# Nanobody changes against a Roseivivax HdeA/HdeB family protein

The target, an HdeA/HdeB family protein from Roseivivax: MKTIWIATAACLGLAAPALAQSGADECGLQAEIVMRVVEARQDGADAERALTDVVQGLSGEGEKYAETVPLMAEWIYSLDRDVLGPAIGEAWATQCAQM

The starting nanobody (both chains are numbered sequentially): EVQLQASGGGLVQAGGSLRLSCAASGRTSSILAMAWFRQAPGKEREFVTAIMWRGRYTSYTDSVKGRFTISRDNAKNTVYLEMNSLKPEDTAVYYCATIVGPPGPGMRSPRAYQYWGQGTQVTVSS

Here is the predicted structure of the unmutated complex.
Amino acid sequence: MKTIWIATAACLGLAAPALAQSGADECGLQAEIVMRVVEARQDGADAERALTDVVQGLSGEGEKYAETVPLMAEWIYSLDRDVLGPAIGEAWATQCAQM
Amino acid sequence: EVQLQASGGGLVQAGGSLRLSCAASGRTSSILAMAWFRQAPGKEREFVTAIMWRGRYTSYTDSVKGRFTISRDNAKNTVYLEMNSLKPEDTAVYYCATIVGPPGPGMRSPRAYQYWGQGTQVTVSS
């Protein structure tokens, strides 16, 4: 249940609403970031360019994962190009949730 | 499976230098990153530094920035830790470790690492 927050409307302007569940939301946010690295590779970027672009594009709750992006890039650029697709983000989320 | 062999520890006076090595063998193609952690008596293991196995990204804990440098020799599957301006508080067993799968936690968490070396003792006398 979500009696919690309209705390989104916290009076301080910069106060962001807390997400309802941190564990599942954390893995989902990471999977979204993983998919940005996948898309960068599909668009022709090398690993360093993807790392830089994805980190610069992080905002909000995603900023805390800036140090994880290098690992995401290392993993994604080790894969065969023909397996790149939405399943990669799902695999990350599944492995993340088992931790 | 990955096997890790750390070496290069020893006794050194404060202000001195040491170079640690961590040689990886086995299924090294599965490695994503390698790191050094250290553990002083009675304390938990703490992150020191990490390097991507193929990329250039490195990360350092604040207390060693400017004094320690991590590097990699791809031909030897070996990672080095150059430690300069050593202080007594650097005294610890230094462990190397590897990440071999998509980690949930970041590279500073010991939980992210699947394989660990035996460790090498570094002792810095005042």

Every effect described here rests on a computed assessment of a predicted structure, and nothing was measured.

## Around the target's Pro70, Glu74 and Trp75

Trial 1 made Tyr57Pro/Gly104Phe in the starting design, the first parent. Tyr57 in CDR2 lay against the target's Pro70, while Gly104 in CDR3 grazed its Gln30, Cys96 and Met99. Predicted affinity decreased sharply, and the binder could not be placed reliably. Proline may have distorted CDR2, or phenylalanine may have crowded CDR3.

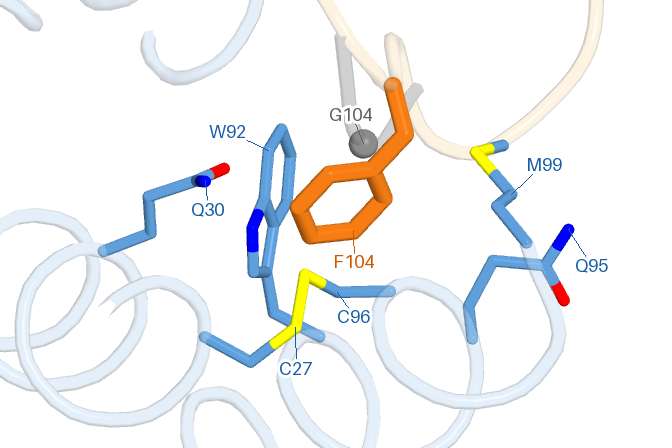
Gly104Phe laid onto the parent's pose, with the old residue gray, the new one orange, and target residues including Gln30, Cys96 and Met99 blue. These views use one predicted model apiece and draw its polar contacts as dashes; only those that persist from model to model count as bonds in the text.

Trial 2 tested Leu32Phe/Gly55Gln. Leu32 in CDR1 rested on the target's Glu74 and Trp75, and the backbone of Gly55 in CDR2 hydrogen-bonded to that same glutamate. The result was a large decrease in predicted affinity. With no dependable pose to inspect, the loss could not be assigned to either change.

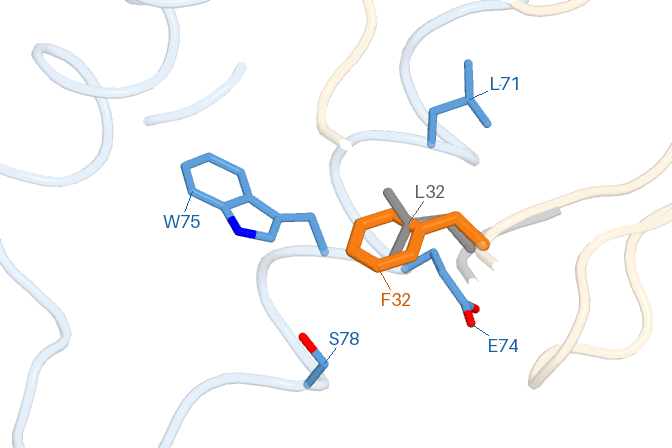
Leu32Phe beside the target's Leu71, Glu74, Trp75 and Ser78.

Trial 3, Leu32Arg/Ser59Ala, replaced the same leucine and a CDR2 serine that had no consistent target contact. Predicted affinity decreased steeply, and the binding mode was uncertain. Arginine might seem a natural partner for the target's Glu74, but a long, charged chain may be a poor substitute for leucine against Trp75.

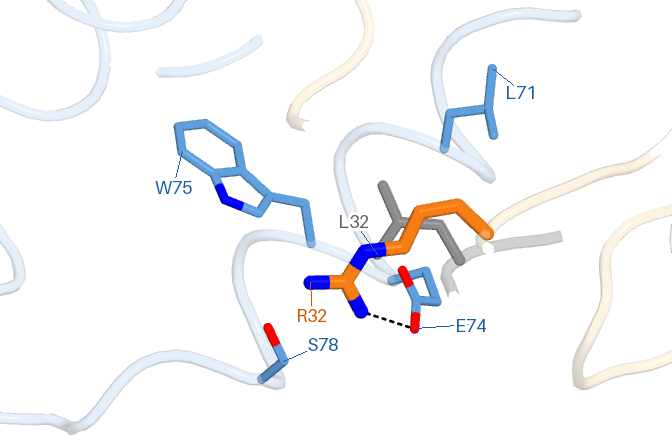
Leu32Arg with the target's Leu71, Glu74, Trp75 and Ser78.

## The target's Glu48, Glu67 and Leu71

Trial 4 combined Arg56His/Arg108Asn. Arg56 in CDR2 leaned on the target's Glu48, and Arg108 in CDR3 formed a salt bridge with its Glu67. Predicted affinity decreased, and no trustworthy pose emerged. Removing two positive charges that faced acidic residues was a plausible cause.

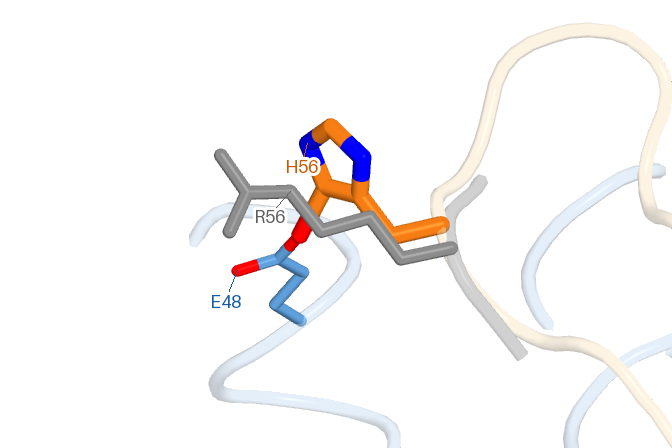
Arg56His near the target's Glu48.

Trial 5 changed only the arginine beside the target's Glu48, with Arg56Lys. Predicted affinity was essentially unchanged, so the parent stayed. Lysine kept the packing and added a backbone hydrogen bond to Glu48, suggesting that either long, basic side chain could serve here.

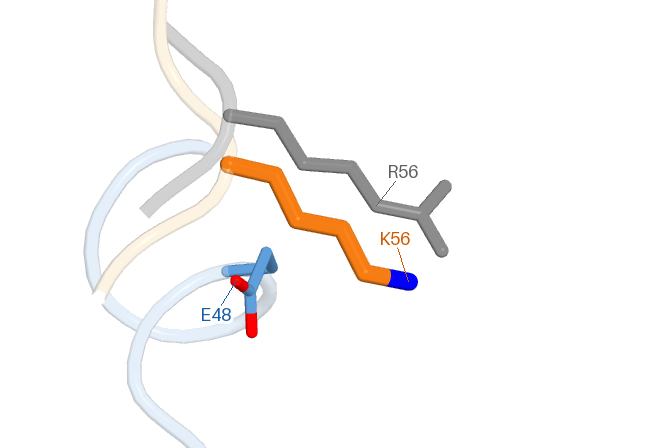
Arg56Lys next to the target's Glu48.

In trial 6, Ile99Leu altered a CDR3 residue that touched the target's Leu71. This brought a decrease in predicted affinity. Leucine still touched Leu71, so the contacts offered no explanation, though moving the side chain's branch point could have subtly altered the fit.

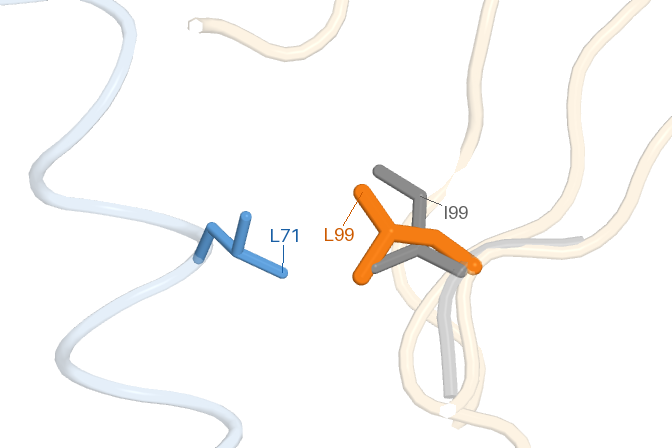
Ile99Leu against the target's Leu71.

Trial 7, Arg108Thr, replaced the salt-bridge partner of the target's Glu67. Predicted affinity decreased. The short, neutral threonine hardly reached the glutamate. Together with trial 4, this suggested that position 108 needed length and positive charge.

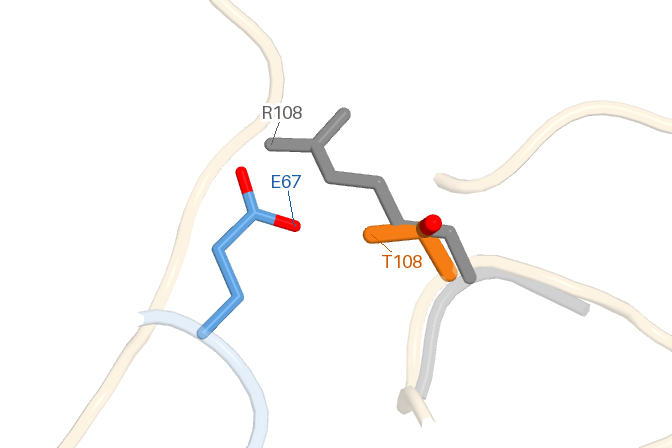
Arg108Thr facing the target's Glu67.

## CDR1 and CDR2 along the target's Pro70 to Trp75

Trial 8 made Tyr57Leu/Ser59Ala, exchanging the ring on the target's Pro70 and the serine that lacked a regular partner. Predicted affinity decreased greatly, leaving no credible pose. Aromatic rings stack well on proline, so losing the ring was a reasonable suspect. However, Ser59Ala had also appeared in trial 3 and could have contributed to both losses.

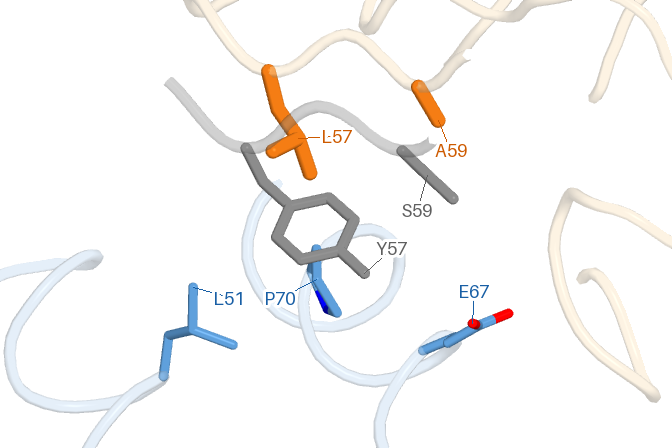
Tyr57Leu/Ser59Ala with the target's Leu51, Glu67 and Pro70.

Trial 9 paired Leu32Tyr/Arg56Lys, at residues touching the target's Glu74 and Trp75 and its Glu48, respectively. A large decrease in predicted affinity followed, with the binder's placement unresolved. Because Arg56Lys alone had been neutral, the bulky tyrosine was the likelier cause.

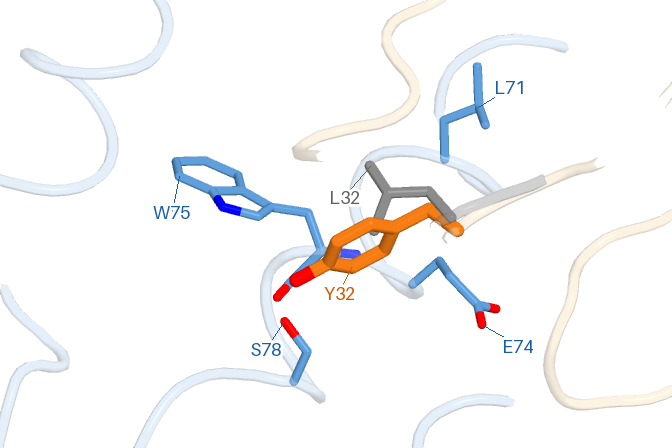
Leu32Tyr laid onto the parent's pose, near the target's Leu71, Glu74, Trp75 and Ser78.

Trial 10 introduced Gly55Ile, where glycine offered only its backbone hydrogen bond to the target's Glu74. Predicted affinity increased, and this design became the parent. Isoleucine kept the bond and nestled against the target's Ala47, Glu48, Ala73 and Glu74, while the binder's Met107 gained contact with the target's Pro70. The new side chain probably filled unused space, burying the two alanines and the nonpolar stems of the glutamates.

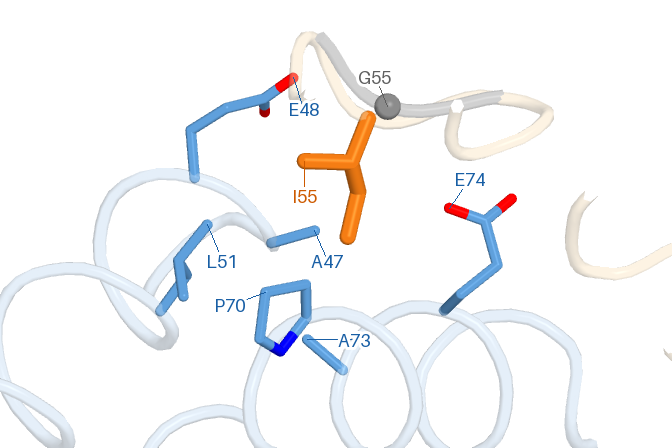
Gly55Ile among the target's Ala47, Glu48, Ala73 and Glu74.

Trial 11 tested Arg54Asp/Ile55Val. Arg54 in CDR2 met the target's Glu74 through packing, a backbone hydrogen bond and a salt bridge, and Ile55 covered the neighboring patch. Predicted affinity decreased sharply. Both backbone bonds survived, but aspartate put a negative charge near Glu74, and valine no longer reached Ala47, Glu48 or Ala73. Repulsion and lost packing may both have mattered, and a new contact between the binder's Pro102 and the target's Gln95 did not compensate.

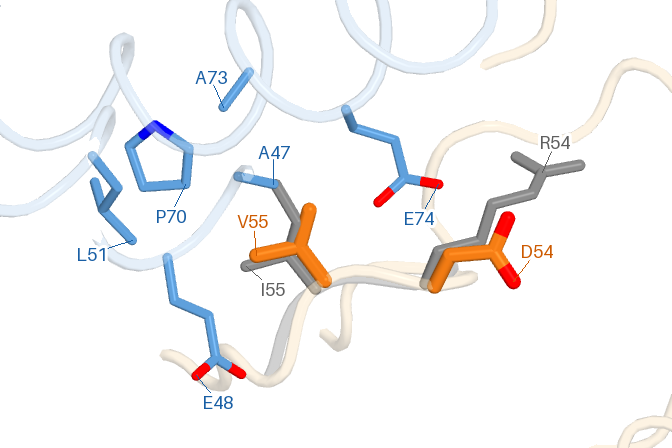
Arg54Asp/Ile55Val with the target's Ala47, Glu48, Ala73 and Glu74.

Trial 12 made Leu32Tyr/Arg111Tyr, replacing the leucine on the target's Glu74 and Trp75 and a CDR3 arginine that brushed its Met99. There was a steep decrease in predicted affinity. Tyr32 kept both contacts, while Tyr111 made no lasting ones. Elsewhere, the binder's Ile55 lost the target's Glu48, and its Pro103 lost Trp75. A ring at position 32 may have nudged the other loops away, although the second change left this uncertain.

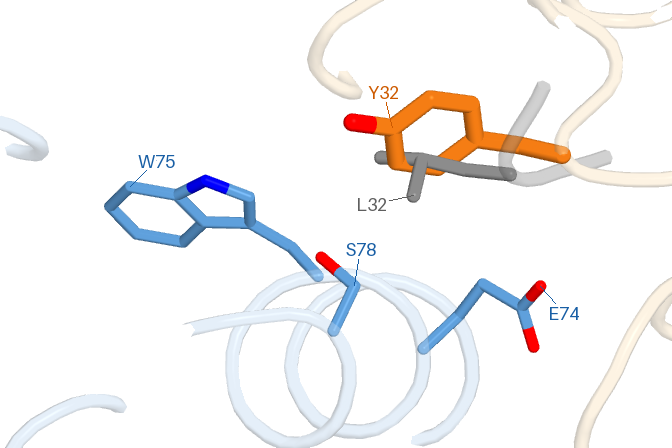
Leu32Tyr beside the target's Glu74, Trp75 and Ser78.

Trial 13, Leu32Ile/Ser59Gly, changed that leucine again, along with the serine, which now skimmed the target's Glu67. Predicted affinity held about level, and the parent was retained. Ile32 preserved the contacts with Glu74 and Trp75, while Gly59 had no regular partner. The binder's Trp53 gained a backbone hydrogen bond to Glu74, but its Arg54 and Met107 lost packing. Position 32 appeared to tolerate an aliphatic residue of leucine's size.

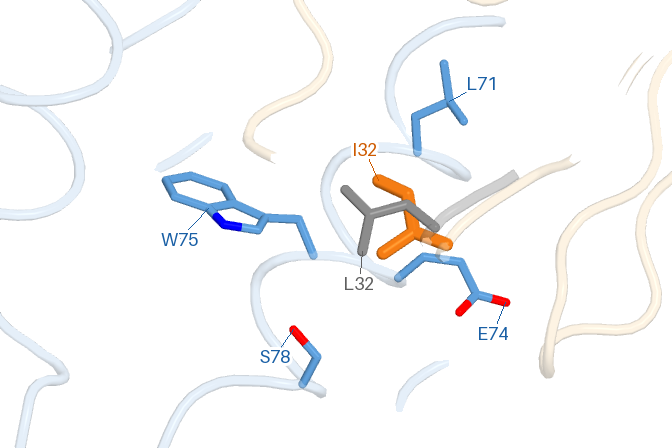
Leu32Ile with the target's Leu71, Glu74, Trp75 and Ser78.

## CDR3 at the target's Trp75 and Trp92, and CDR2 at its Pro70

Trial 14 combined Tyr57Phe/Pro102Arg. Tyr57 sat on the target's Pro70, and Pro102 in CDR3 on its Trp75. Predicted affinity increased, and both changes passed into the new parent. Phe57 touched the target's Leu51 as well as Pro70. Arg102 stretched across Trp75, Trp92 and Gln95 and hydrogen-bonded to Gln95. The binder's Trp53 also gained a backbone bond to the target's Glu74, while its Arg54 lost packing there. Either change could have supplied the gain.

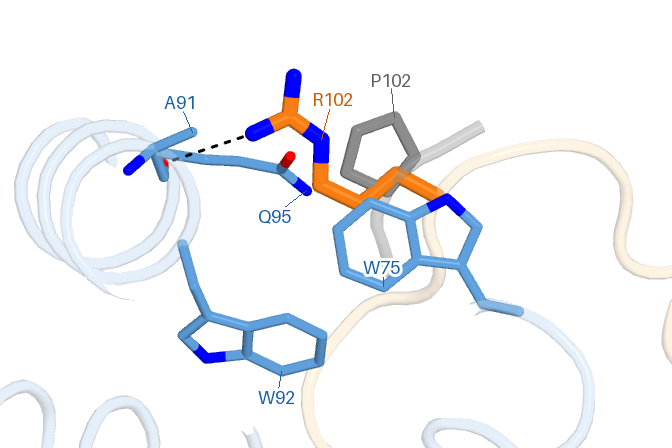
Pro102Arg near the target's Trp75, Trp92 and Gln95.

Trial 15 reverted one of them with Arg102Pro, replacing the residue that spanned the target's two tryptophans and Gln95. Predicted affinity decreased. Proline touched only Trp75, and the binder's Trp53 lost its bond to the target's Glu74, though Arg54 regained packing. This isolated a benefit from arginine, probably because its long chain and flat, charged tip could lie against aromatic rings while donating a hydrogen bond.

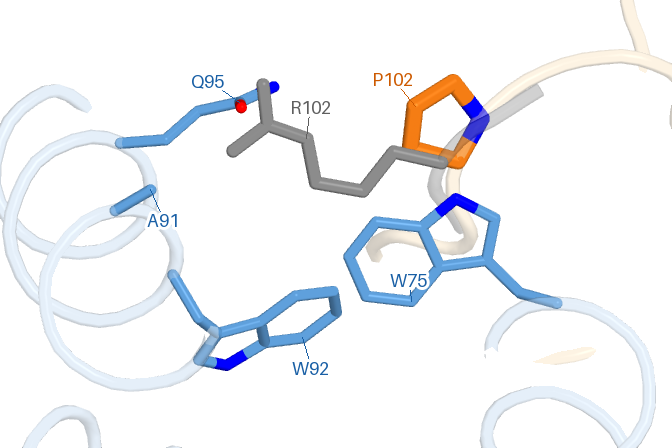
Arg102Pro with the target's Trp75, Trp92 and Gln95.

Trial 16 made Phe57Tyr/Gly104Val. Phe57 contacted the target's Leu51 and Pro70, and Gly104 lay just within reach of its Thr68 and Trp92. An increase in predicted affinity made this design the parent. Tyr57 kept both contacts, Val104 settled against the target's Met99, and the binder's Pro105 picked up Trp92. Added hydrophobic contact and a stiffer CDR3 could explain the gain, but valine's effect was not separated from that of the restored hydroxyl.

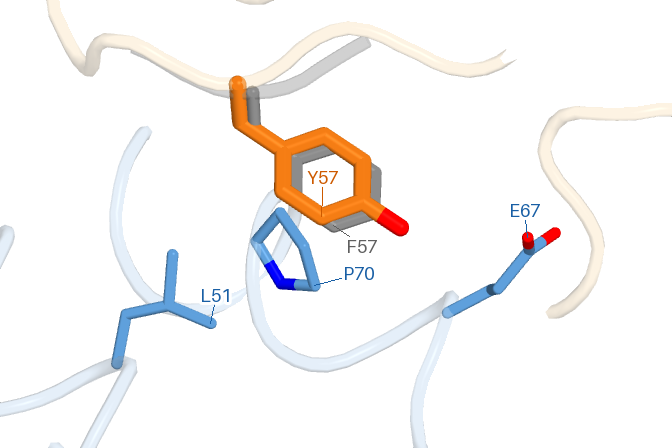
Phe57Tyr beside the target's Leu51, Glu67 and Pro70.

Trial 17 repeated Arg102Pro in this parent, where arginine still engaged the target's Trp75, Trp92 and Gln95. Predicted affinity decreased. Proline again kept only Trp75, and the binder's Trp53, Tyr57 and Met107 each lost a contact. New packing by its Leu32, Arg54 and Pro105 did not make up the difference. Arginine's reach thus seemed useful in both backgrounds.

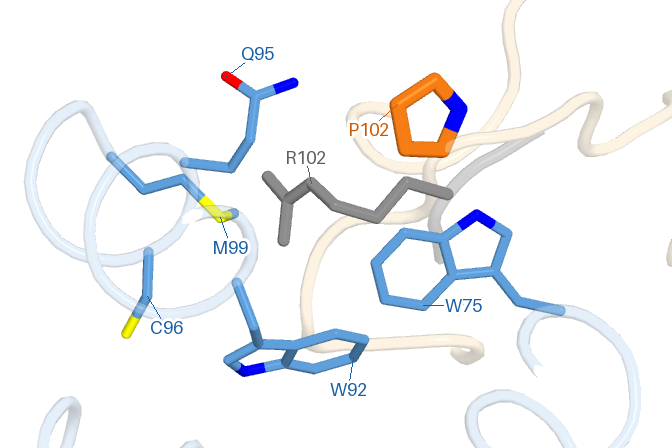
Arg102Pro with the target's Trp75, Trp92, Gln95, Cys96 and Met99.

Trial 18 tested Arg102Pro/Pro103Leu, changing that arginine and the adjacent proline, which rested on the target's Leu71, Trp75 and Trp92. The pair decreased predicted affinity, so the parent was kept. The pose shifted, with Pro102 touching both tryptophans and Leu103 meeting Trp92, Gln95, Cys96 and Met99. The binder's Val104 lost the target's Met99, and its Pro105 lost Trp92. Leucine apparently rearranged the loop's contacts without making up for the missing arginine.

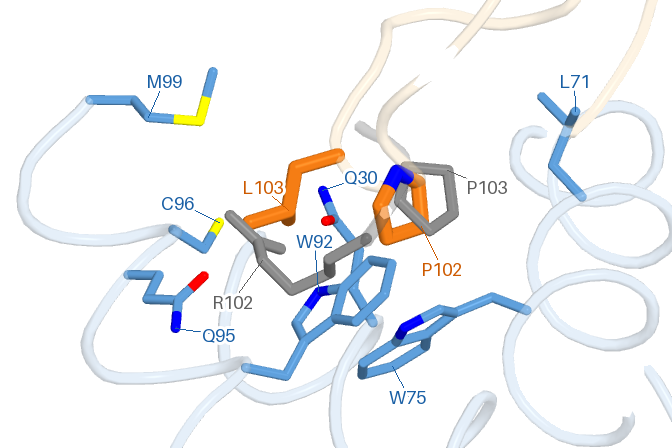
Arg102Pro/Pro103Leu among the target's Leu71, Trp75, Trp92, Gln95, Cys96 and Met99.

## The interface as a whole

The best design came from trial 16 and carried Gly55Ile/Pro102Arg/Gly104Val. Its predicted affinity was far higher than that of the starting design, and its interface was modelled with confidence.

Its sequence: EVQLQASGGGLVQAGGSLRLSCAASGRTSSILAMAWFRQAPGKEREFVTAIMWRIRYTSYTDSVKGRFTISRDNAKNTVYLEMNSLKPEDTAVYYCATIVGRPVPGMRSPRAYQYWGQGTQVTVSS

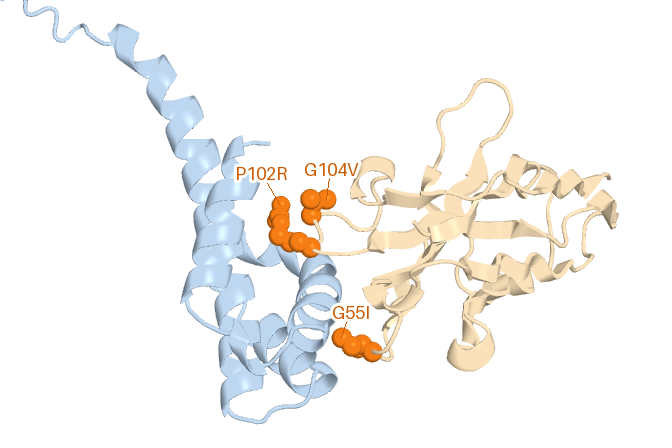
The final complex, with the target pale blue, the binder pale orange, and side chains that differ from the start shown as orange spheres.

The predictions favored a binder that gripped the target's Glu74 with the backbone of residues 53 to 55 and a salt bridge from Arg54. They also favored basic side chains at the other acidic sites, with arginine or lysine at binder position 56 by Glu48 and arginine at 108 by Glu67.

For packing, they favored leucine or isoleucine at binder position 32 on the target's Trp75, tyrosine or phenylalanine at 57 on Pro70, and isoleucine at 99 on Leu71. The binder's Met52, never varied, also covered Pro70 and Leu71. The best-supported gains came from isoleucine at 55, against the target's Ala47 and Ala73, and arginine at 102, across Trp75, Trp92 and Gln95. Valine at 104, on the target's Met99, was favored only as part of a pair.

The single changes to avoid, by these predictions, were leucine at binder position 99, proline at 102 and threonine at 108. Aromatic residues or arginine at 32, an acid at 54 and loss of the ring at 57 also looked unfavorable, although each was tested only alongside another change.